# Mutating a nanobody against a Streptococcus phage protein

The starting design was a 119-residue nanobody directed at a phage protein from Streptococcus.

Target sequence: MKNRIIDVFKVVNCLLVITVENPDFEDLRVNQFVKIGDKKYRVRSVPMIHSTPPQSVLNRDTFTIDYTDDEWLDKEAVFTTN

Starting nanobody: QVQLVESGGGLVQAGGSLRLSCAASGSISSYSLIGWYRQAPGKQRELVATINSPGRIYYADSVKGRFTISRDNAKNTVYLQMNSLKPEDTAVYYCRHLLVTEEDMPVYWGQGTQVTVSS

Predicted structure:
């Protein structure tokens, strides 16, 4: 399963921080849409790498959406290409 | 900015144990995801374990029951206790801190520490 959600945590009434295994979104941009379950969300932020890892494209596995009370663990995140 | 110092790697026989440490210095966000990743020769870097700021933990299936992630907030240090080590655990282990601020999500990597498990 690509983009299986393995972690979710809250940032004070503002954001959910979502981490996946088997990520497929090396080029994800702010304001793209992600579908989780039957709902669609706008991506609010993506990681910005501040140190030089040995492989620069690996481990982009986290993004944020607006806060919601829904439970997303073990669901797949599907990003729109259109 | 954050600096990460990893330690605790080494050579160990199969069945043995090691404890890795990742000490962080600099400005620390209240919101973070801290993890251990590993990379074996010829393989892609893979997630091993994470701990988030509320304290929720995730383990890769290959290490569940054998590895334990923990943290000491007073020391800004995250640990990976590795028990029942197998030759397949041989890799360079990297610590990653993903911080969340109101403006961005900066990511910091350590330099890595080698773990070698002999048969």
């Amino acid at each position: 399963m690509k983009n299986r959600i393995i972690d979710v945590f809250k940032v004070v009434n503002c954001l959910l921080v979502i981490t996946v295994e088997n990520p497929d979104f090396e080029d994800l941009r702010v304001n793209q849409f992600v579908k989780i379950g039957d709902k669609k969300y706008r991506v609010r932020s993506v990681p910005m790498i501040h140190s030089t890892p040995p492989q620069s494209v690996l481990n982009r596995d986290t993004f944020t959406i607006d806060y919601t009370d829904d439970e997303w663990l073990d669901k797949e995140a599907v990003f729109t290409t259109n | 900015q954050v600096q990460l110092v990893e330690s605790g790697g080494g050579l160990v026989q199969a069945g043995g144990s090691l404890r890795l440490s990742c000490a962080a210095s600099g400005s620390i966000s209240s919101y973070s995801l801290i993890g251990w990743y590993r990379q074996a020769p010829g393989k892609q870097r893979e997630l091993v374990a994470t701990i988030n700021s509320p304290g929720r933990i995730y383990y890769a299936d290959s290490v569940k029951g054998r590895f334990t992630i923990s943290r000491d907030n007073a020391k800004n240090t995250v640990y990976l206790q590795m028990n029942s080590l197998k030759p397949e655990d041989t890799a360079v282990y990297y610590c990653r801190h993903l911080l969340v601020t109101e403006e961005d999500m900066p990511v910091y990597w350590g330099q890595g520490t080698q773990v070698t498990v002999s048969s």

Numbering is sequential along each chain, not an antibody scheme. All structures and outcomes here were computed, not measured in experiments.

The nanobody's CDR1 and CDR2 sat against the target stretch from I6 to V12, with CDR2 also reaching target E21. CDR3 ran alongside a target strand, making backbone hydrogen bonds to M48 and H50, while binder Y37 and R96 held target D61.

Each design was built on, and compared with, the best one so far, called the reference. Mutations always refer to the nanobody.

## L33->Y/P106->M

With L33->Y/P106->M, predicted binding went down. In CDR1, L33 had packed on target T19, and the larger tyrosine also reached D7 and F9. In CDR3, methionine lay against target H50, as proline had. Binder R56 lost its hydrogen bond to the target's I6 backbone, so the extra bulk may have nudged CDR2. Neither mutation was kept.

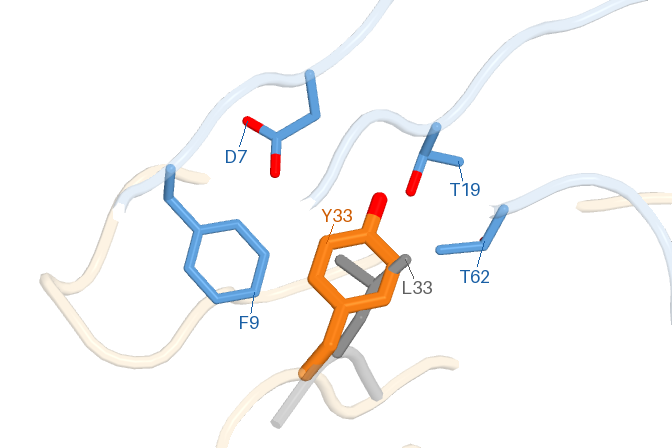
L33->Y with target D7, F9, T19 and T62; in close-ups the old side chain is gray, the new one orange and the target's residues blue. Here and below, any dashes link polar atoms that lie close in one sampled model; the text counts only contacts that most of the models share.

## Y58->P/Y108->N

The affinity of Y58->P/Y108->N was estimated to be far below the reference's. Y58 in CDR2 had packed on target I6 and hydrogen-bonded to E21, while Y108 in CDR3 rested on H50. No reliable pose emerged. Losing both aromatic rings is a plausible cause, and proline can also distort the backbone.

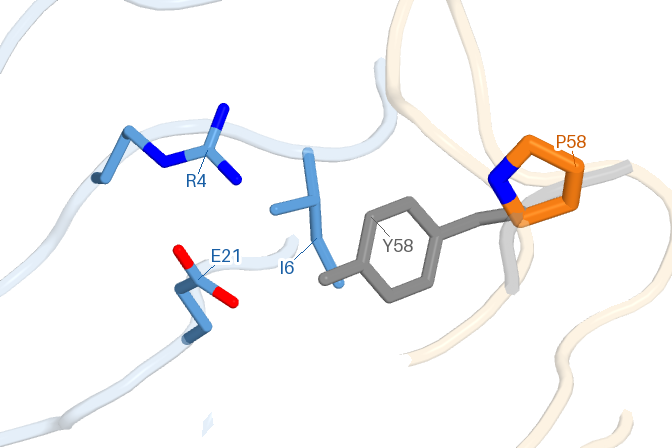
Y58->P laid onto the reference pose, with target R4, I6 and E21.

## N52->H/Y58->I

The prediction for N52->H/Y58->I was impaired binding. Histidine kept the hydrogen bond that CDR2's N52 had made to target D7, and still touched F9. Isoleucine, which has no hydroxyl to offer target E21, left I6 and packed on D7. Binder L33 and R56 lost contacts too, suggesting a wider loosening.

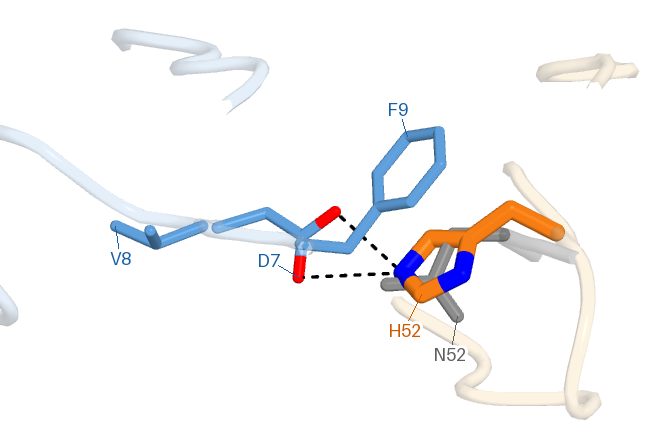
N52->H with target D7, V8 and F9.

## Y58->F/L98->F

Y58->F/L98->F was predicted to make the nanobody a weaker binder. F58 kept a ring on target I6 but gave up the hydrogen bond to E21. In CDR3, F98 added target P47 to the leucine's contact with T62. Binder W109 gained a hydrogen bond to target N59, while V107 slipped off I49. The gains apparently did not cover the losses.

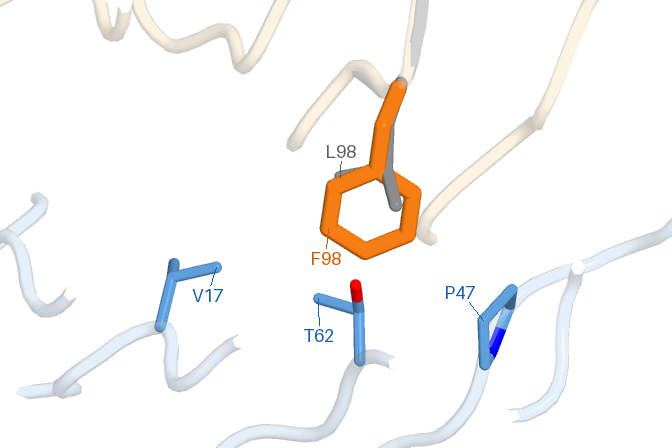
L98->F with target V17, P47 and T62.

## N52->G/Y58->R

Judged against the reference, N52->G/Y58->R conferred diminished binding in the prediction. Glycine, lacking a side chain, left target D7 and F9 behind. Arginine might have paired with target E21, but it only grazed I6. Binder L33, P54 and R56 also lost contacts, and the starting design remained the reference.

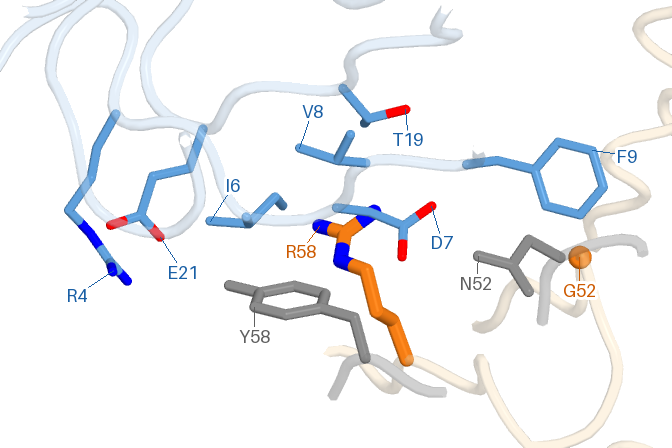
Y58->R and N52->G with target R4, I6, D7, V8, F9, T19 and E21.

## M105->L/V107->L

Benchmarked against the reference, M105->L/V107->L ranked higher for predicted binding. Both positions lie where CDR3 pairs with the target strand. M105 had spread over target S45 to P47 and T62 to T64, whereas leucine settled on V17 and P47. L107 packed on target P47 and I49 as valine had, and the backbone bonds to M48 and H50 survived.

Elsewhere, binder Y31 traded target V11 for F9, L33 reached D7 and Y58 hydrogen-bonded to R4, though N52 lost its packing. The leucines may fit this nonpolar patch more snugly, even with position 105 touching less of it. This design became the reference.

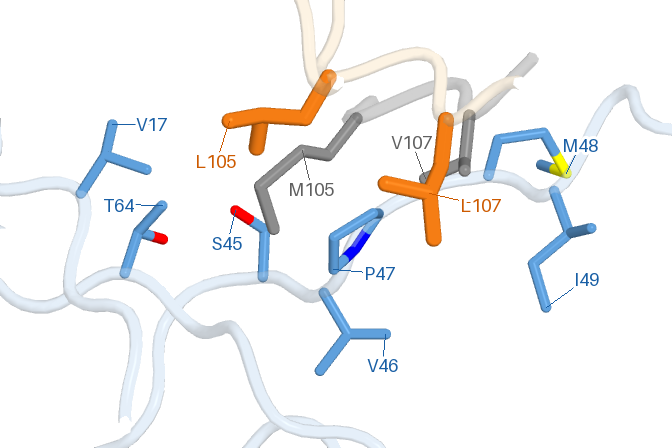
M105->L and V107->L with target V17, S45, V46, P47, M48, I49 and T64.

## R56->K/L107->F

With R56->K/L107->F, predicted binding dropped sharply. R56 in CDR2 had hydrogen-bonded to the target's I6 backbone and leaned on L73. Lysine keeps the charge but has less reach, and phenylalanine may be too bulky beside target P47 and I49. The pose was too uncertain to check either idea.

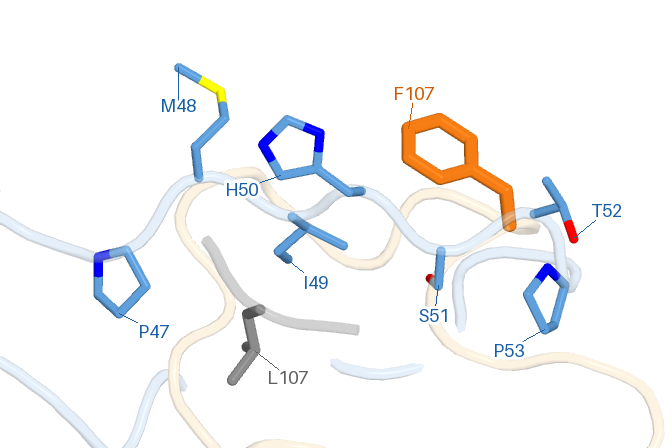
L107->F laid onto the reference pose, with target P47 through P53.

## Y58->F/L107->V

The affinity of Y58->F/L107->V was estimated to be lower than the reference's. F58 stayed on target I6 but lost the hydrogen bonds to R4 and E21. The restored valine kept the same partners as L107, although binder L105 came off target V17. Despite new packing elsewhere, phenylalanine at 58 had again appeared in a weaker design, hinting that the hydroxyl matters.

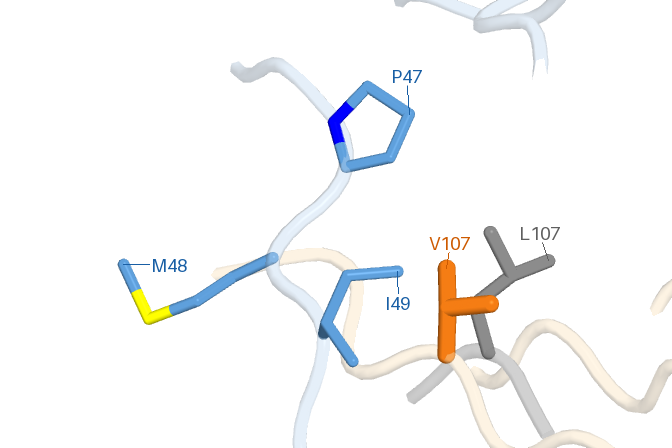
L107->V with target P47, M48 and I49.

## L105->A/L107->T

The prediction for L105->A/L107->T was severely impaired binding. The leucines had covered target V17, P47 and I49, and without them the complex could not be placed with confidence. Alanine is much smaller and threonine more polar, so the pair probably removed packing that supported the backbone pairing.

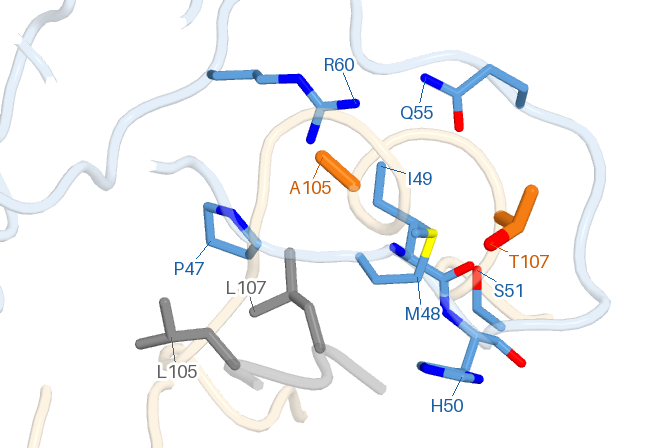
L105->A and L107->T laid onto the reference pose, with target P47 through S51, Q55 and R60.

## Y31->L/L105->T

Y31->L/L105->T was predicted to make the nanobody a far weaker binder. In the reference, CDR1's Y31 hydrogen-bonded to target D7 and packed on F9. Leucine cannot make that bond, and threonine offers target V17 and P47 less nonpolar surface. With no dependable pose, either could be responsible.

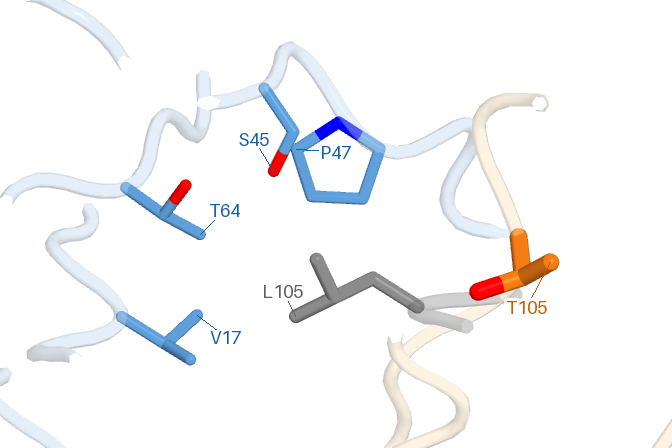
L105->T with target V17, S45, P47 and T64.

## Y58->D/Y108->S

Against the reference, Y58->D/Y108->S conferred greatly diminished binding in the prediction. The tyrosines that had covered target I6 and H50 gave way to small polar residues, and aspartate would bring a negative charge near target E21. Those explanations remain inferences, since no clear binding mode appeared.

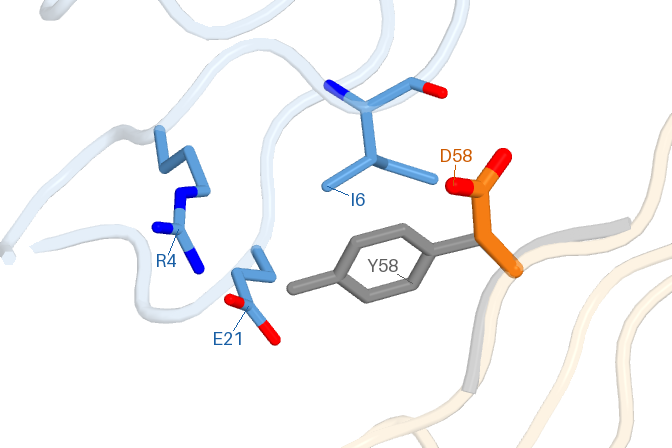
Y58->D laid onto the reference pose, with target R4, I6 and E21.

## Y31->W/L105->M

Y31->W/L105->M ranked far below the reference for predicted binding, and its placement was uncertain. Methionine at 105 had been accommodated in the starting design, which casts suspicion on tryptophan: it is larger than Y31 and lacks the hydroxyl suited to target D7. However, methionine had not been tried alongside L107.

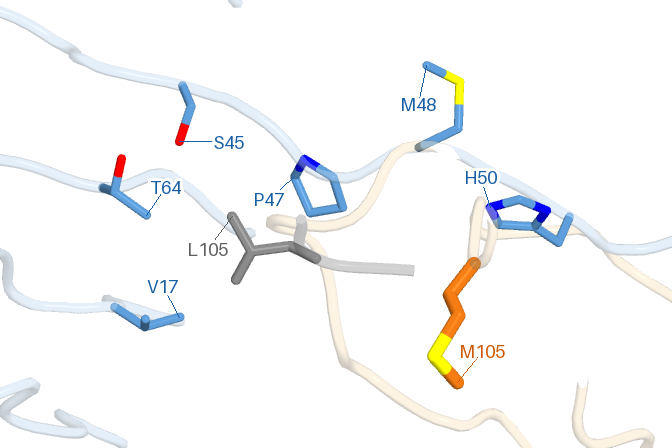
L105->M laid onto the reference pose, with target V17, S45, P47, M48, H50 and T64.

## Y31->V/L105->Y

With Y31->V/L105->Y, predicted binding fell steeply. Valine cannot replace Y31's hydrogen bond to target D7 and would have less reach toward F9. Tyrosine may crowd the spot that L105 filled against target V17 and P47. No trustworthy pose was available to separate these effects.

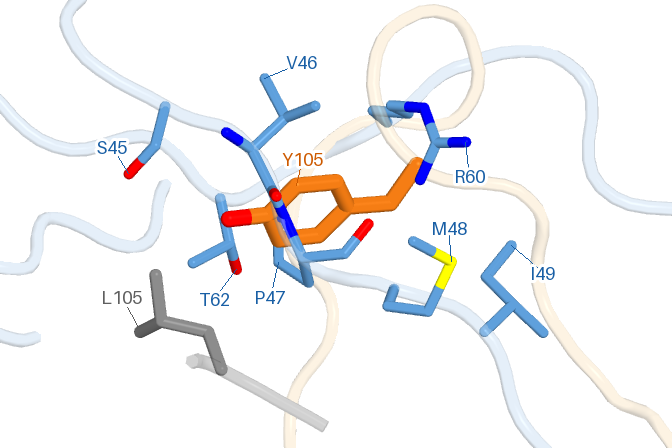
L105->Y laid onto the reference pose, with target S45 through I49, R60 and T62.

## N52->D/Y58->M

The affinity of N52->D/Y58->M was estimated to be much lower than the reference's, with the pose left unresolved. N52 had hydrogen-bonded to target D7, so aspartate would set one acid against another. Methionine could in principle cover target I6, but cannot reproduce the tyrosine's bonds to R4 and E21.

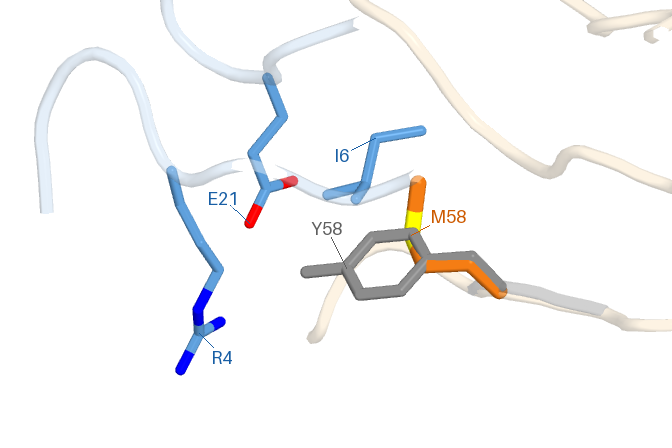
Y58->M laid onto the reference pose, with target R4, I6 and E21.

## V100->Y/L105->N

The prediction for V100->Y/L105->N was heavily impaired binding. CDR3's V100 had packed on target F9 and V17, and L105 shared V17 with it. A bulky ring and a polar amide may both suit this nonpolar surface poorly, although no credible arrangement of the complex emerged to show it.

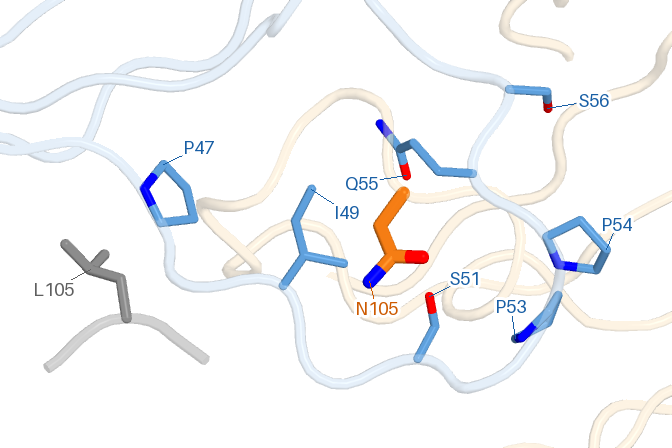
L105->N laid onto the reference pose, with target P47, I49, S51, P53, P54, Q55 and S56.

## L33->I/L98->I

L33->I/L98->I was predicted to leave the nanobody about as strong a binder as the reference. Position 33 moved from target D7 and T19 to F9 and V17, while position 98 kept T62 but lost P47. Binder S53, R56 and W109 picked up contacts. These similar side chains seemed to redistribute the packing without improving it, and the reference stayed.

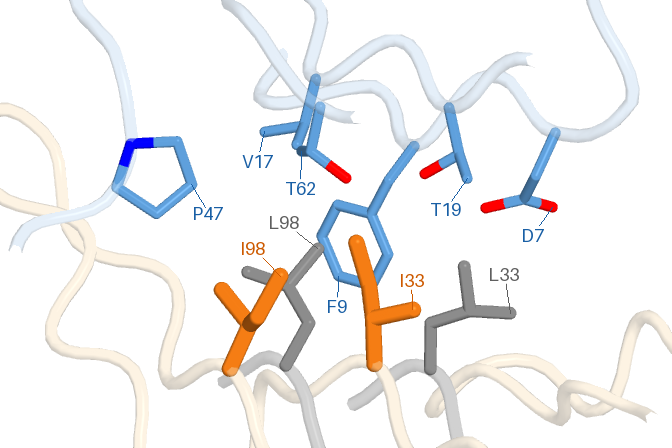
L33->I and L98->I with target D7, F9, V17, T19, P47 and T62.

## S30->I/P106->M

Judged against the reference, S30->I/P106->M conferred greatly improved binding in the prediction. S30 in CDR1 had made no lasting contact, whereas isoleucine packed on target F9. P106 had only brushed target M48 and H50, and methionine settled against H50. Binder Q44 also reached target R60, while L98 lost P47.

Both mutations plausibly added nonpolar contact where there had been little. P106->M had earlier appeared in a weaker design, but with a different partner mutation and background, so the credit cannot be divided. Both were carried forward.

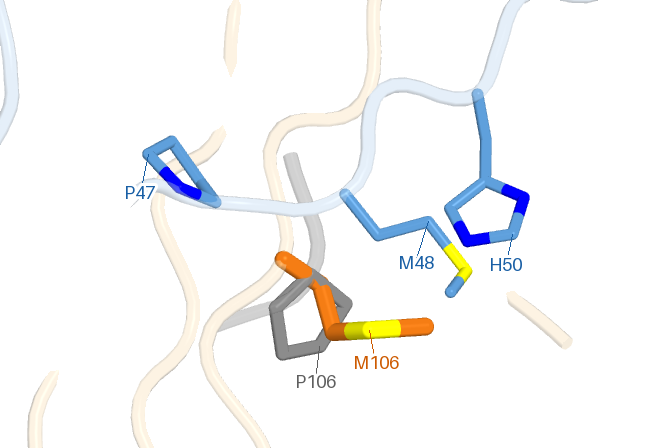
P106->M with target P47, M48 and H50.

## The resulting nanobody and its interface

The best design carried S30->I/M105->L/P106->M/V107->L. It was predicted to bind far better than the start, with a confidently modelled interface.

Final sequence: QVQLVESGGGLVQAGGSLRLSCAASGSISIYSLIGWYRQAPGKQRELVATINSPGRIYYADSVKGRFTISRDNAKNTVYLQMNSLKPEDTAVYYCRHLLVTEEDLMLYWGQGTQVTVSS

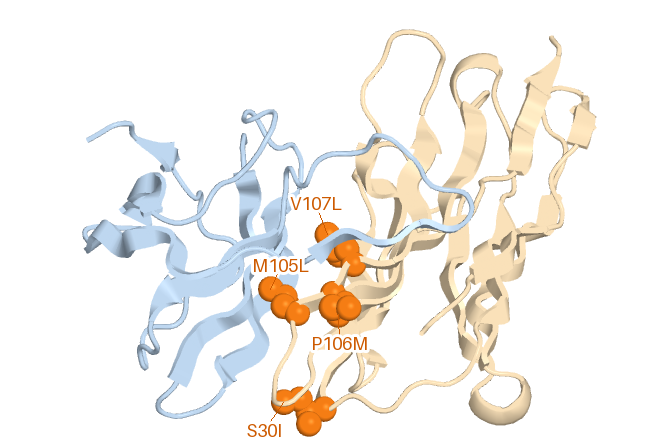
The final complex, with the target pale blue, the binder pale orange and side chains that differ from the start as orange spheres.

The predictions favor a CDR3 that pairs with the target backbone at M48 and H50, flanked by medium-sized nonpolar side chains. Leucines at binder 105 and 107 covered target V17, P47 and I49, while M106 and Y108 lay on H50. Around target F9, the favored arrangement was a hydrophobic cluster of binder I30, Y31 and V100.

The target's acidic residues appear to want hydrogen-bond donors: binder Y31 and N52 for D7, Y58 for E21, and Y37 with the positively charged R96 for D61. Tyrosine suited 58, where its ring also covered target I6, and R56 held that residue's backbone.

Every design that replaced Y31 or Y58 was predicted to bind worse. The predictions also argue against acids near target D7 or E21, and against tiny, polar or aromatic residues at binder 105 and 107. Because mutations always came in pairs, these are patterns across designs rather than isolated effects.